The binder covers a largely nonpolar helical surface on the pectin degradation repressor KdgR, along with the neighbouring strands and several polar loops. Its first helix supplies most of the contacts, with the second running alongside. All structures and binding effects described here come from computation, and none has been measured.

Target sequence: MQRRFQNRSAASEQAADGRSDDSGGHQEAARSLRALLVLDHLARAQHPPTLAQLAQRLDMPKTTLMRLLAAMQRAGFVAATPTENGFVTGPQATSLALATLRASAFTRACRAVLTKLVGTLGETCNLTAPDGDQVVYMERVETSEPLRLFFAVGSHVPMHCTASGKLFLASMNRLERGRVLARLPLTRNTPRTFTDLAKLDAELERLAVRGIGIDNEEFVRGMSAVAVPVRDGEDRVVAAVACHAPTARVMLDDLLRAVPVLQGAAQSLHDVLAAHRPGG

Starting binder: SDEEIREAFLQVLKAMLIRMMAVFKWQLRLVRDSSNGTEEDFQQVFDNFMKEFRENLRLLVELFYGDDDELFDELMDYFEELFEDFFDDFI

Here is the predicted structure of the unmutated complex.
Amino acid sequence: MQRRFQNRSAASEQAADGRSDDSGGHQEAARSLRALLVLDHLARAQHPPTLAQLAQRLDMPKTTLMRLLAAMQRAGFVAATPTENGFVTGPQATSLALATLRASAFTRACRAVLTKLVGTLGETCNLTAPDGDQVVYMERVETSEPLRLFFAVGSHVPMHCTASGKLFLASMNRLERGRVLARLPLTRNTPRTFTDLAKLDAELERLAVRGIGIDNEEFVRGMSAVAVPVRDGEDRVVAAVACHAPTARVMLDDLLRAVPVLQGAAQSLHDVLAAHRPGG
Amino acid sequence: SDEEIREAFLQVLKAMLIRMMAVFKWQLRLVRDSSNGTEEDFQQVFDNFMKEFRENLRLLVELFYGDDDELFDELMDYFEELFEDFFDDFI
């Protein structure tokens, strides 16, 4: 199956750098370990150590350590303090710490499905669920493209203007949907946001017939999204798989053509739910 | 500084908790809304959450403070009580 989106952004196939292996693998392995030891020491330090303190603690020449810290700083793993001439962990170290936390078998299985999906589509995909009158991101795999929308797992977004949220609203029976719609603040996020209750309800009726959710630049200007339902063993919509992309890169029609691929991922997530459902 | 380490720890702890609570609450709702959900099913969701939280809290404490069993035990006691209260209110 060919790539669904014609994405021409260069995956930066930067030239592989092998220039530091002139003396053998032993020196290279020791250099790689040093970066980890620096990060470990900075993470544990009560006060930001200076270059001199860190060099002494790690038994490294200052010039070697200075070059290593500069490289780690460029990569975002280390930051210099503005006023103390010391070093602390940077934001990439926080991201690494979060990534090393043990994920449940369920979470890992969901992420694997989304990783395969993003590999096929080239655009950010997420698993979402209803949480009260909002949508919560349960899992997320981001595109490698620089222009992308950032929302943390566990954060909430509105129902009325997101693909997943509109799918959940469209999937409710009329009584429940009416109660939720009456409570929703129909905040205008873009010129395309549905803020008229009657127009939103008409849109939801159309989406219910199609069995999908569509966000046509309604949440974020310049971004579109499509969502498909994830159903449990009782055929209830319990979650959604969504893909979103900037309109500068991907037209909404291209996202809509990806619906069969999204539905395949949704079936895989249904199977994950079935495998991890508590017994009985 | 101690304050900077504490702030970084709390940021990661908050992010971890937000992510884990989202899945935990969703799984509880799946049981609640199921036609055949039992009290044993709720308890299994809670037990799995507590096991995962304990494991991750230990890893997080070790990452920022090393093998600080006293800090781990204090945090675990605090959160266990909060999660038990949440669970009891949910069911």
């Amino acid at each position: 199956m060919q790539r669904r989106f014609q994405n021409r952004s260069a995956a930066s196939e930067q030239a592989a750098d092998g220039r530091s292996d002139d003396s053998g693998g032993h020196q290279e392995a020791a250099r790689s370990l040093r970066a980890l030891l620096v990060l470990d020491h900075l993470a544990r330090a009560q006060h930001p150590p200076t270059l001199a303190q860190l060099a002494q603690r790690l038994d490294m020449p200052k010039t070697t350590l200075m070059r290593l810290l500069a490289a780690m700083q460029r990569a975002g793993f280390v930051a210099a303090t503005p006023t103390e001439n010391g070093f602390v962990t940077g934001p990439q170290a926080t991201s690494l710490a979060l990534a090393t936390l043990r994920a449940s078998a369920f979470t890992r299985a969901c992420r694997a499905v989304l990783t395969k999906l993003v590999g096929t589509l080239g655009e950010t995909c997420n698993l979402t669920a209803p949480d009260g009158d909002q949508v919560v991101y349960m899992e997320r795999v981001e595109t490698s493209e620089p222009l992308r929308l950032f929302f943390a797992v566990g954060s909430h977004v509105p129902m009325h203007c997101t693909a997943s949220g509109k799918l959940f609203l469209a999937s409710m029976n009329r009584l429940e949907r009416g109660r939720v719609l009456a409570r929703l603040p129909l905040t205008r996020n873009t010129p395309r946001t549905f803020t008229d209750l009657a127009k939103l309800d008409a849109e939801l009726e159309r989406l219910a017939v199609r069995g999908i959710g569509i966000d046509n630049e309604e949440f974020v200007r310049g971004m579109s999204a499509v969502a498909v339902p994830v159903r449990d063993g009782e055929d209830r919509v319990v979650a959604a798989v969504a893909c979103h992309a900037p309109t500068a890169r991907v037209m909404l029609d291209d996202l809509l053509r990806a619906v069969p691929v999204l539905q395949g991922a949704a079936q895989s997530l249904h199977d994950v739910l079935a495998a991890h459902r508590p017994g009985g | 500084s101690d304050e900077e380490i504490r702030e970084a720890f709390l940021q990661v702890l908050k992010a971890m908790l937000i992510r884990m609570m989202a899945v935990f609450k969703w799984q509880l709702r799946l049981v609640r809304d199921s036609s055949n959900g039992t009290e044993e099913d709720f308890q299994q969701v809670f037990d799995n959450f507590m096991k995962e939280f304990r494991e991750n809290l230990r890893l997080l404490v070790e990452l920022f403070y090393g093998d600080d069993d006293e800090l781990f035990d204090e945090l675990m006691d605090y959160f266990e009580e909060l999660f038990e209260d949440f669970f009891d209110d949910f069911i």

Each variant is built on the incumbent, the best design so far, and compared with it.

## Variant 1: Ile5→Met, Leu59→Ile

Ile5→Met with Leu59→Ile is predicted to be neutral, so neither is kept. In helix 1, Met5 loses the isoleucine's faint contact with target Ala43 to Ala45. In helix 2, Ile59 settles against target Leu101 and Arg102, which leucine only grazes. The loss and gain may cancel, or both may be unimportant.

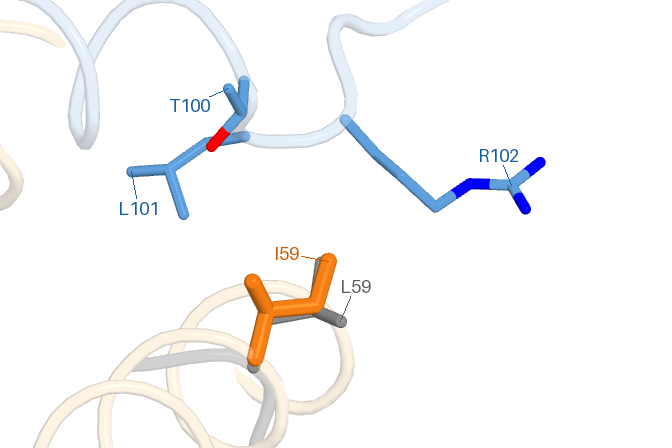
Leu59→Ile beside target Thr100, Leu101 and Arg102, with the old side chain gray, the new one orange and target residues blue. Each close-up shows one of several predicted models, with close polar atoms joined by dashes; the text counts only contacts that most of the models share.

## Variant 2: Arg19→Tyr

Arg19→Tyr scores far below the incumbent and is dropped. Arg19, midway along helix 1, lies against target Val153. A rigid ring may not fit where the flexible arginine does, but the variant cannot be placed reliably on the target, so that remains a guess.

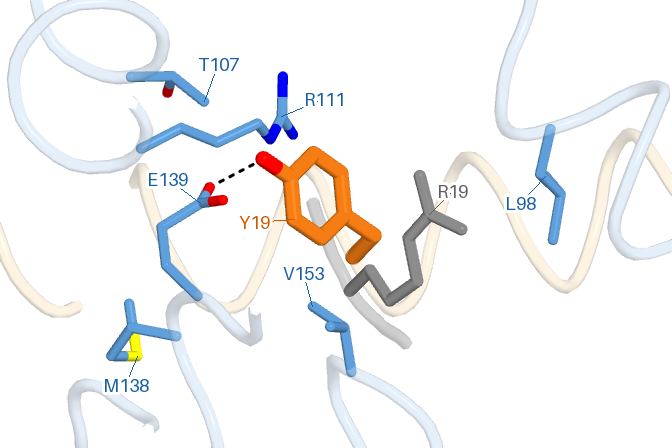
Arg19→Tyr with target Leu98, Met138, Glu139 and Val153.

## Variant 3: Asp2→Gln, Glu4→Gln, Gln44→Lys

With Asp2→Gln, Glu4→Gln and Gln44→Lys, the score hardly moves, and the incumbent stays. Binder position 2 loses its backbone hydrogen bond to target Gln46, while Gln4 comes to rest on that residue. In helix 2, Lys44 trades contact with target Pro278 for packing and a hydrogen bond at the Gly279 backbone.

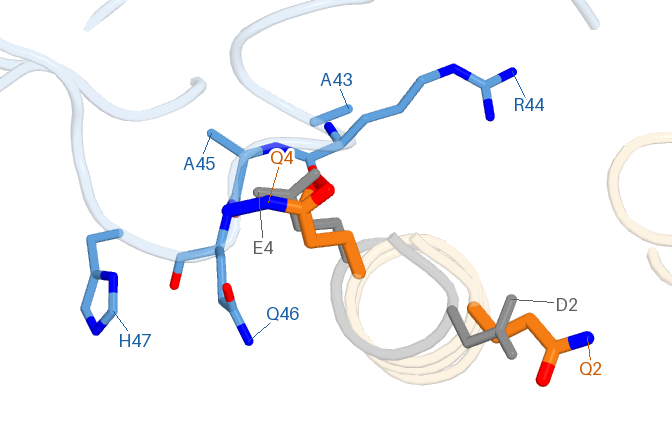
Glu4→Gln and Asp2→Gln near target Ala43 to His47, with the old binder overlaid on the new pose.

## Variant 4: Glu4→Ala, Arg6→Glu, Gln27→Met

Combining Glu4→Ala, Arg6→Glu and Gln27→Met improves the modelled interface, and all three are carried forward. Gln27 only brushes target Phe106, whereas Met27 packs against both Phe106 and Leu273. Binder Trp26 also gains packing on target Val238, and binder Leu30 on Leu273. Since Ala4 and Glu6 make no stable contact, a nonpolar side chain meeting a nonpolar patch is the likeliest explanation, though the edits are not tested separately.

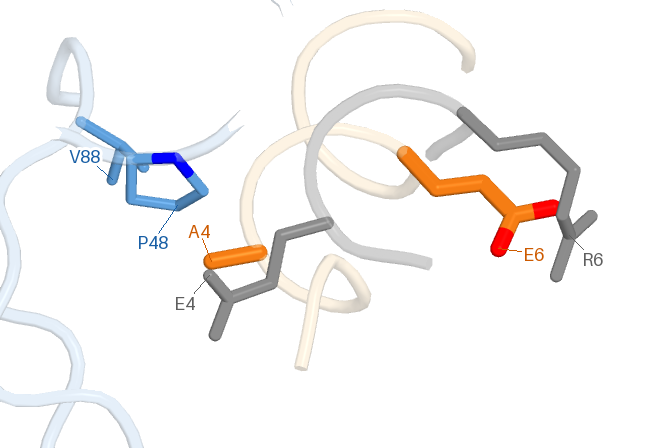
Glu4→Ala and Arg6→Glu with target Pro48 and Val88.

## Variant 5: Trp26→Phe

Trp26→Phe is predicted to strengthen binding and joins the incumbent. The tryptophan sits among target Phe106, Ala129, Met138, Val238 and Leu273, and hydrogen-bonds to the Val238 backbone. Phenylalanine gives up that bond but keeps the packing and adds Ala239, although binder Met27 and Leu30 lose contact with target Leu273. The smaller, wholly nonpolar ring seems to suit this hydrophobic pocket well enough to outweigh the losses.

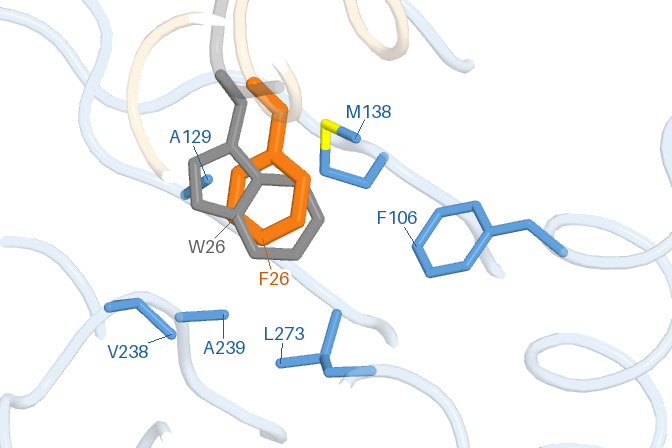
Trp26→Phe among target Phe106, Ala129, Met138, Val238, Ala239 and Leu273.

## Variant 6: Ser1→Gly

Ser1→Gly scores about level with the incumbent and is not adopted. The binder's first residue loses its backbone hydrogen bond to target Gln46, which suggests that this bond at the chain's tip contributes little.

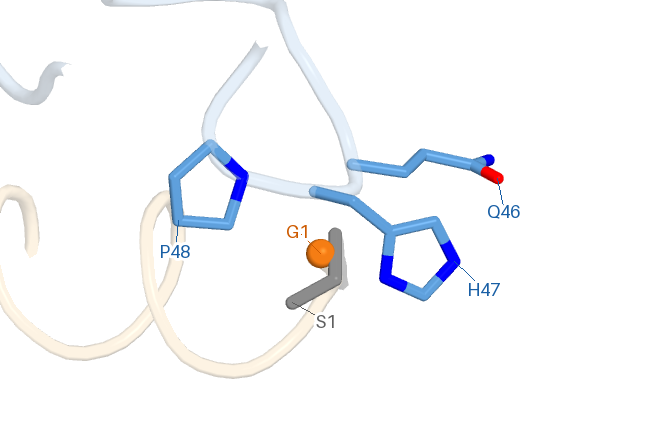
Ser1→Gly beside target Gln46, His47 and Pro48.

## Variant 7: Ile5→Arg, Leu63→Met

The variant with Ile5→Arg and Leu63→Met is superior by the score and becomes the incumbent. Going in, Ile5 rests against target Arg44, Ala45 and Gln46. Arg5 keeps the Arg44 contact and forms a backbone-to-backbone hydrogen bond with Ala45, while binder Asp2 and Ala4 gain backbone hydrogen bonds to target His47 and Gln46, respectively. In helix 2, the longer Met63 packs against target Ala97, which leucine scarcely reaches. Either the loop pairing or the added packing could be responsible.

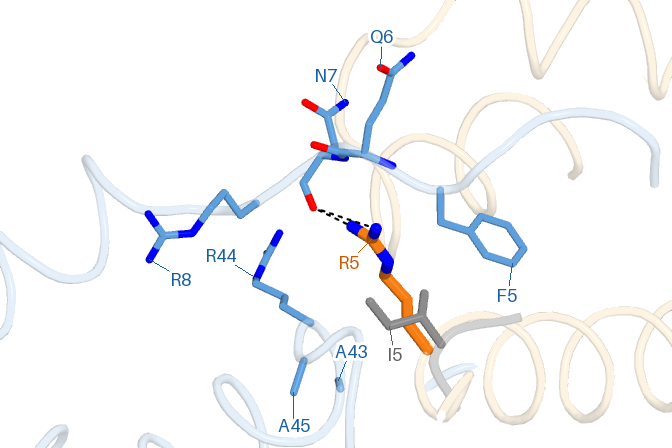
Ile5→Arg with target Ala43 to Ala45 and Phe5 to Arg8.

## Variant 8: Phe26→Tyr, Glu70→Gln

When Phe26→Tyr is paired with Glu70→Gln, the modelled interface deteriorates, and both are discarded. Tyr26 hydrogen-bonds to the backbone of target Val238 but loses packing against Phe106, Val238 and Ala239. Position 70, in helix 3, has no lasting target contact in either form, so suspicion falls on the tyrosine.

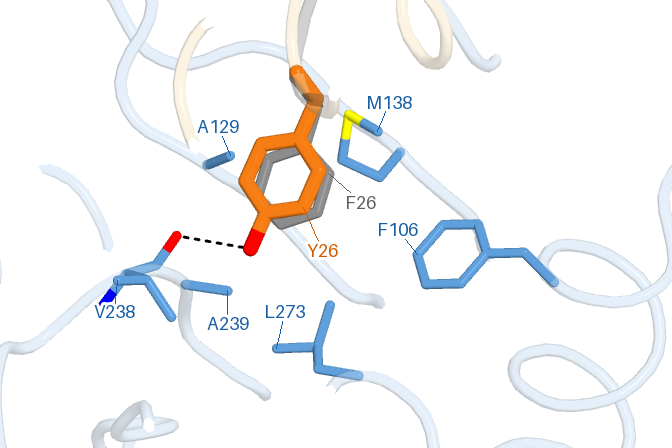
Phe26→Tyr with target Phe106, Met138, Val238 and Ala239.

## Variant 9: Phe26→Tyr

Phe26→Tyr alone is predicted to weaken binding, so Phe26 stays. Here the ring keeps most of its neighbours and again bonds to the target Val238 backbone, but loses Ala239. Binder Asp2 also loses its bond to target His47. Both tryptophan and tyrosine make the Val238 bond, miss Ala239 and score below phenylalanine, suggesting that nonpolar fit matters more in this pocket than a hydrogen bond.

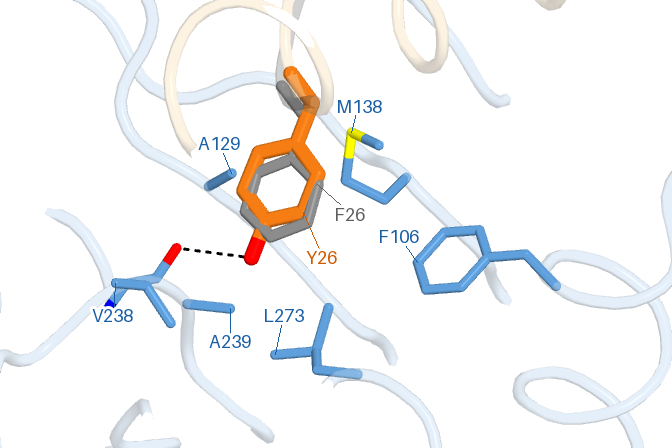
Phe26→Tyr among target Phe106, Ala129, Val238, Ala239 and Leu273.

## Variant 10: Asn56→Tyr, Tyr65→Val

Asn56→Tyr plus Tyr65→Val is predicted to be strongly deleterious and is rejected. Asn56, in helix 2, lies against target Arg102 and hydrogen-bonds to its backbone. Tyr56 instead bonds to the backbone of target Ala103 and packs there and on Leu101, while binder Asp2 and Ala4 lose their bonds to target His47 and Gln46. The bulky ring may displace the binder. Position 65 makes no stable target contact, but valine, a poor helix former, could also disturb the fold.

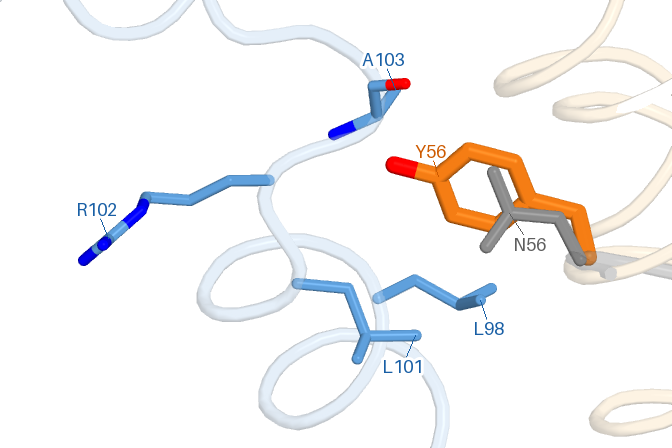
Asn56→Tyr near target Leu101, Arg102 and Ala103, with the old binder overlaid on the new pose.

## Variant 11: Leu71→Thr

Leu71→Thr leaves predicted binding essentially unchanged and is not kept. Neither side chain engages the target steadily from helix 3. Elsewhere, binder Glu55 gains a salt bridge to target Arg102, and Asp2 loses its bond to target His47.

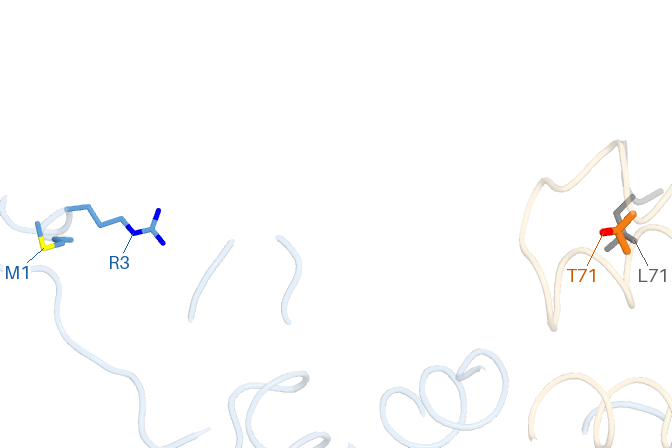
Leu71→Thr with target Met1 and Arg3.

## Variant 12: Val12→Leu, Asp33→Gln, Tyr65→Leu

Together, Val12→Leu, Asp33→Gln and Tyr65→Leu are inferior by the score, and the incumbent stands. The local contacts do not explain this: Leu12 adds target Leu98 to Thr94 and Ala97, Gln33 gains a backbone hydrogen bond to target Arg236, and Leu65 stays off the interface. As in variant 10, however, Tyr65 is replaced and the binder's N-terminal bonds to target Gln46 and His47 disappear. Tyr65 might support the binder's shape, but no variant isolates it.

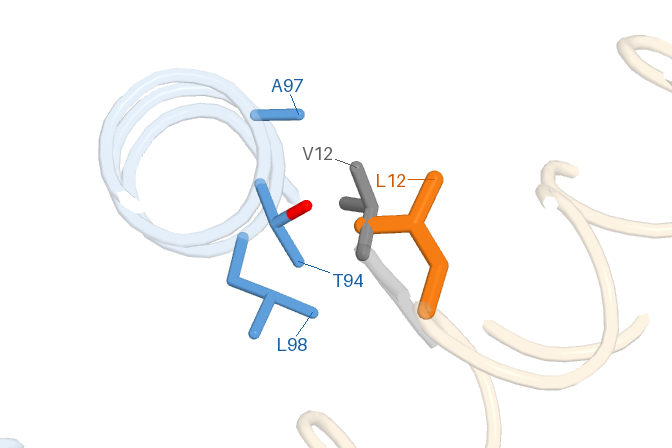
Val12→Leu beside target Thr94, Ala97 and Leu98.

## Variant 13: Glu52→Asp, Glu70→Gly

Glu52→Asp with Glu70→Gly makes no appreciable difference to the score, so neither is retained. The shorter Asp52 only skims target Ser104, where glutamate packs. Binder Glu55 and Leu59 gain contacts with target Arg102 and Leu101, which may compensate.

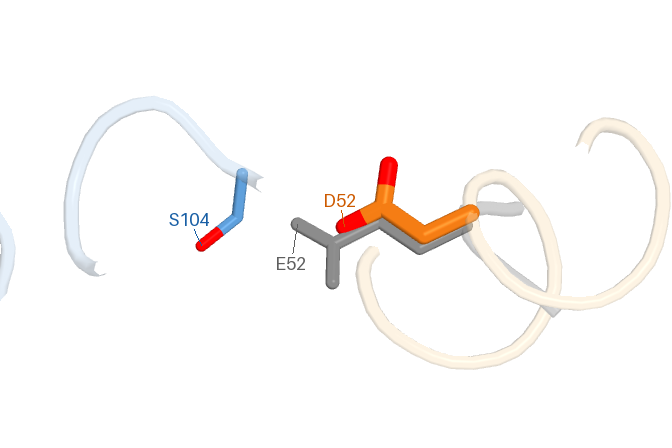
Glu52→Asp next to target Ser104.

## Variant 14: Val23→Ile, Leu71→Phe

The predicted effect of Val23→Ile and Leu71→Phe is neutral, and the incumbent remains. Ile23 meets target Phe106 just as valine does, its extra carbon finding no new partner, and Phe71 makes no persistent target contact.

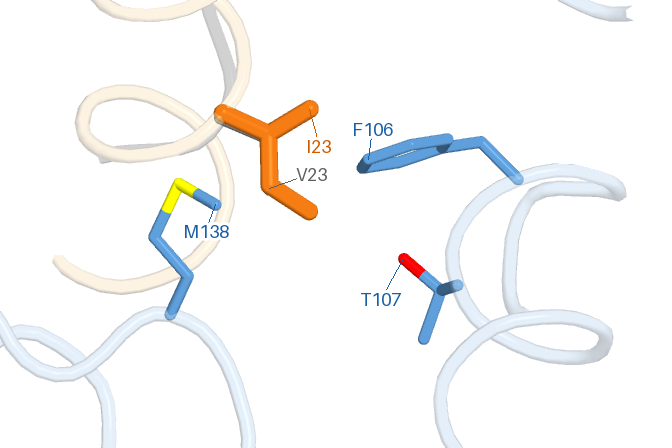
Val23→Ile with target Phe106, Thr107 and Met138.

## What the predictions favor

The best design is variant 7, which scores far above the start and has a confidently predicted interface. It carries Glu4→Ala, Ile5→Arg, Arg6→Glu, Trp26→Phe, Gln27→Met and Leu63→Met.

Final binder: SDEAREEAFLQVLKAMLIRMMAVFKFMLRLVRDSSNGTEEDFQQVFDNFMKEFRENLRLLVEMFYGDDDELFDELMDYFEELFEDFFDDFI

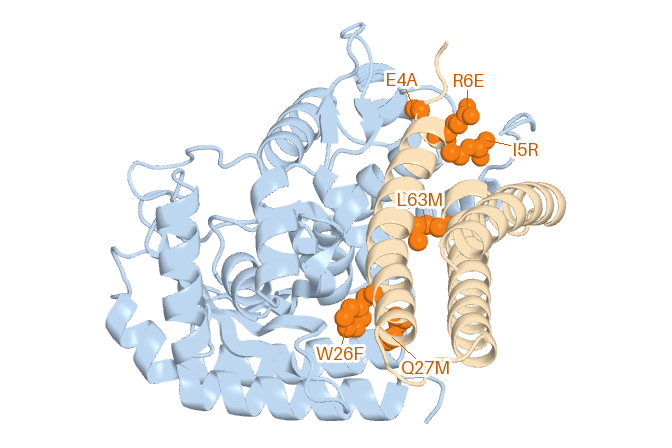
The final complex, with the target pale blue, the binder pale orange and side chains that differ from the start as orange spheres.

Against KdgR, the predictions favor a nonpolar face on binder helix 1. Phe26 fills the pocket around target Met138 and Ala239, Val23 and Met27 cover target Phe106, and Val12, Ala15 and Met16 follow the target from Thr94 to Leu101. At the rim, binder Lys25 and Arg29 form salt bridges with target Asp131, though neither is varied. The favored design also pairs its N-terminal backbone with target Ala45 to His47, places Met63 on target Ala97, and offers the small, polar Asn56 to the target Arg102 backbone.

The predictions argue against tyrosine at binder position 19 and against tryptophan or tyrosine at 26. Less certainly, because those edits came in combinations, they also disfavor a bulky ring at 56 and the replacement of Tyr65.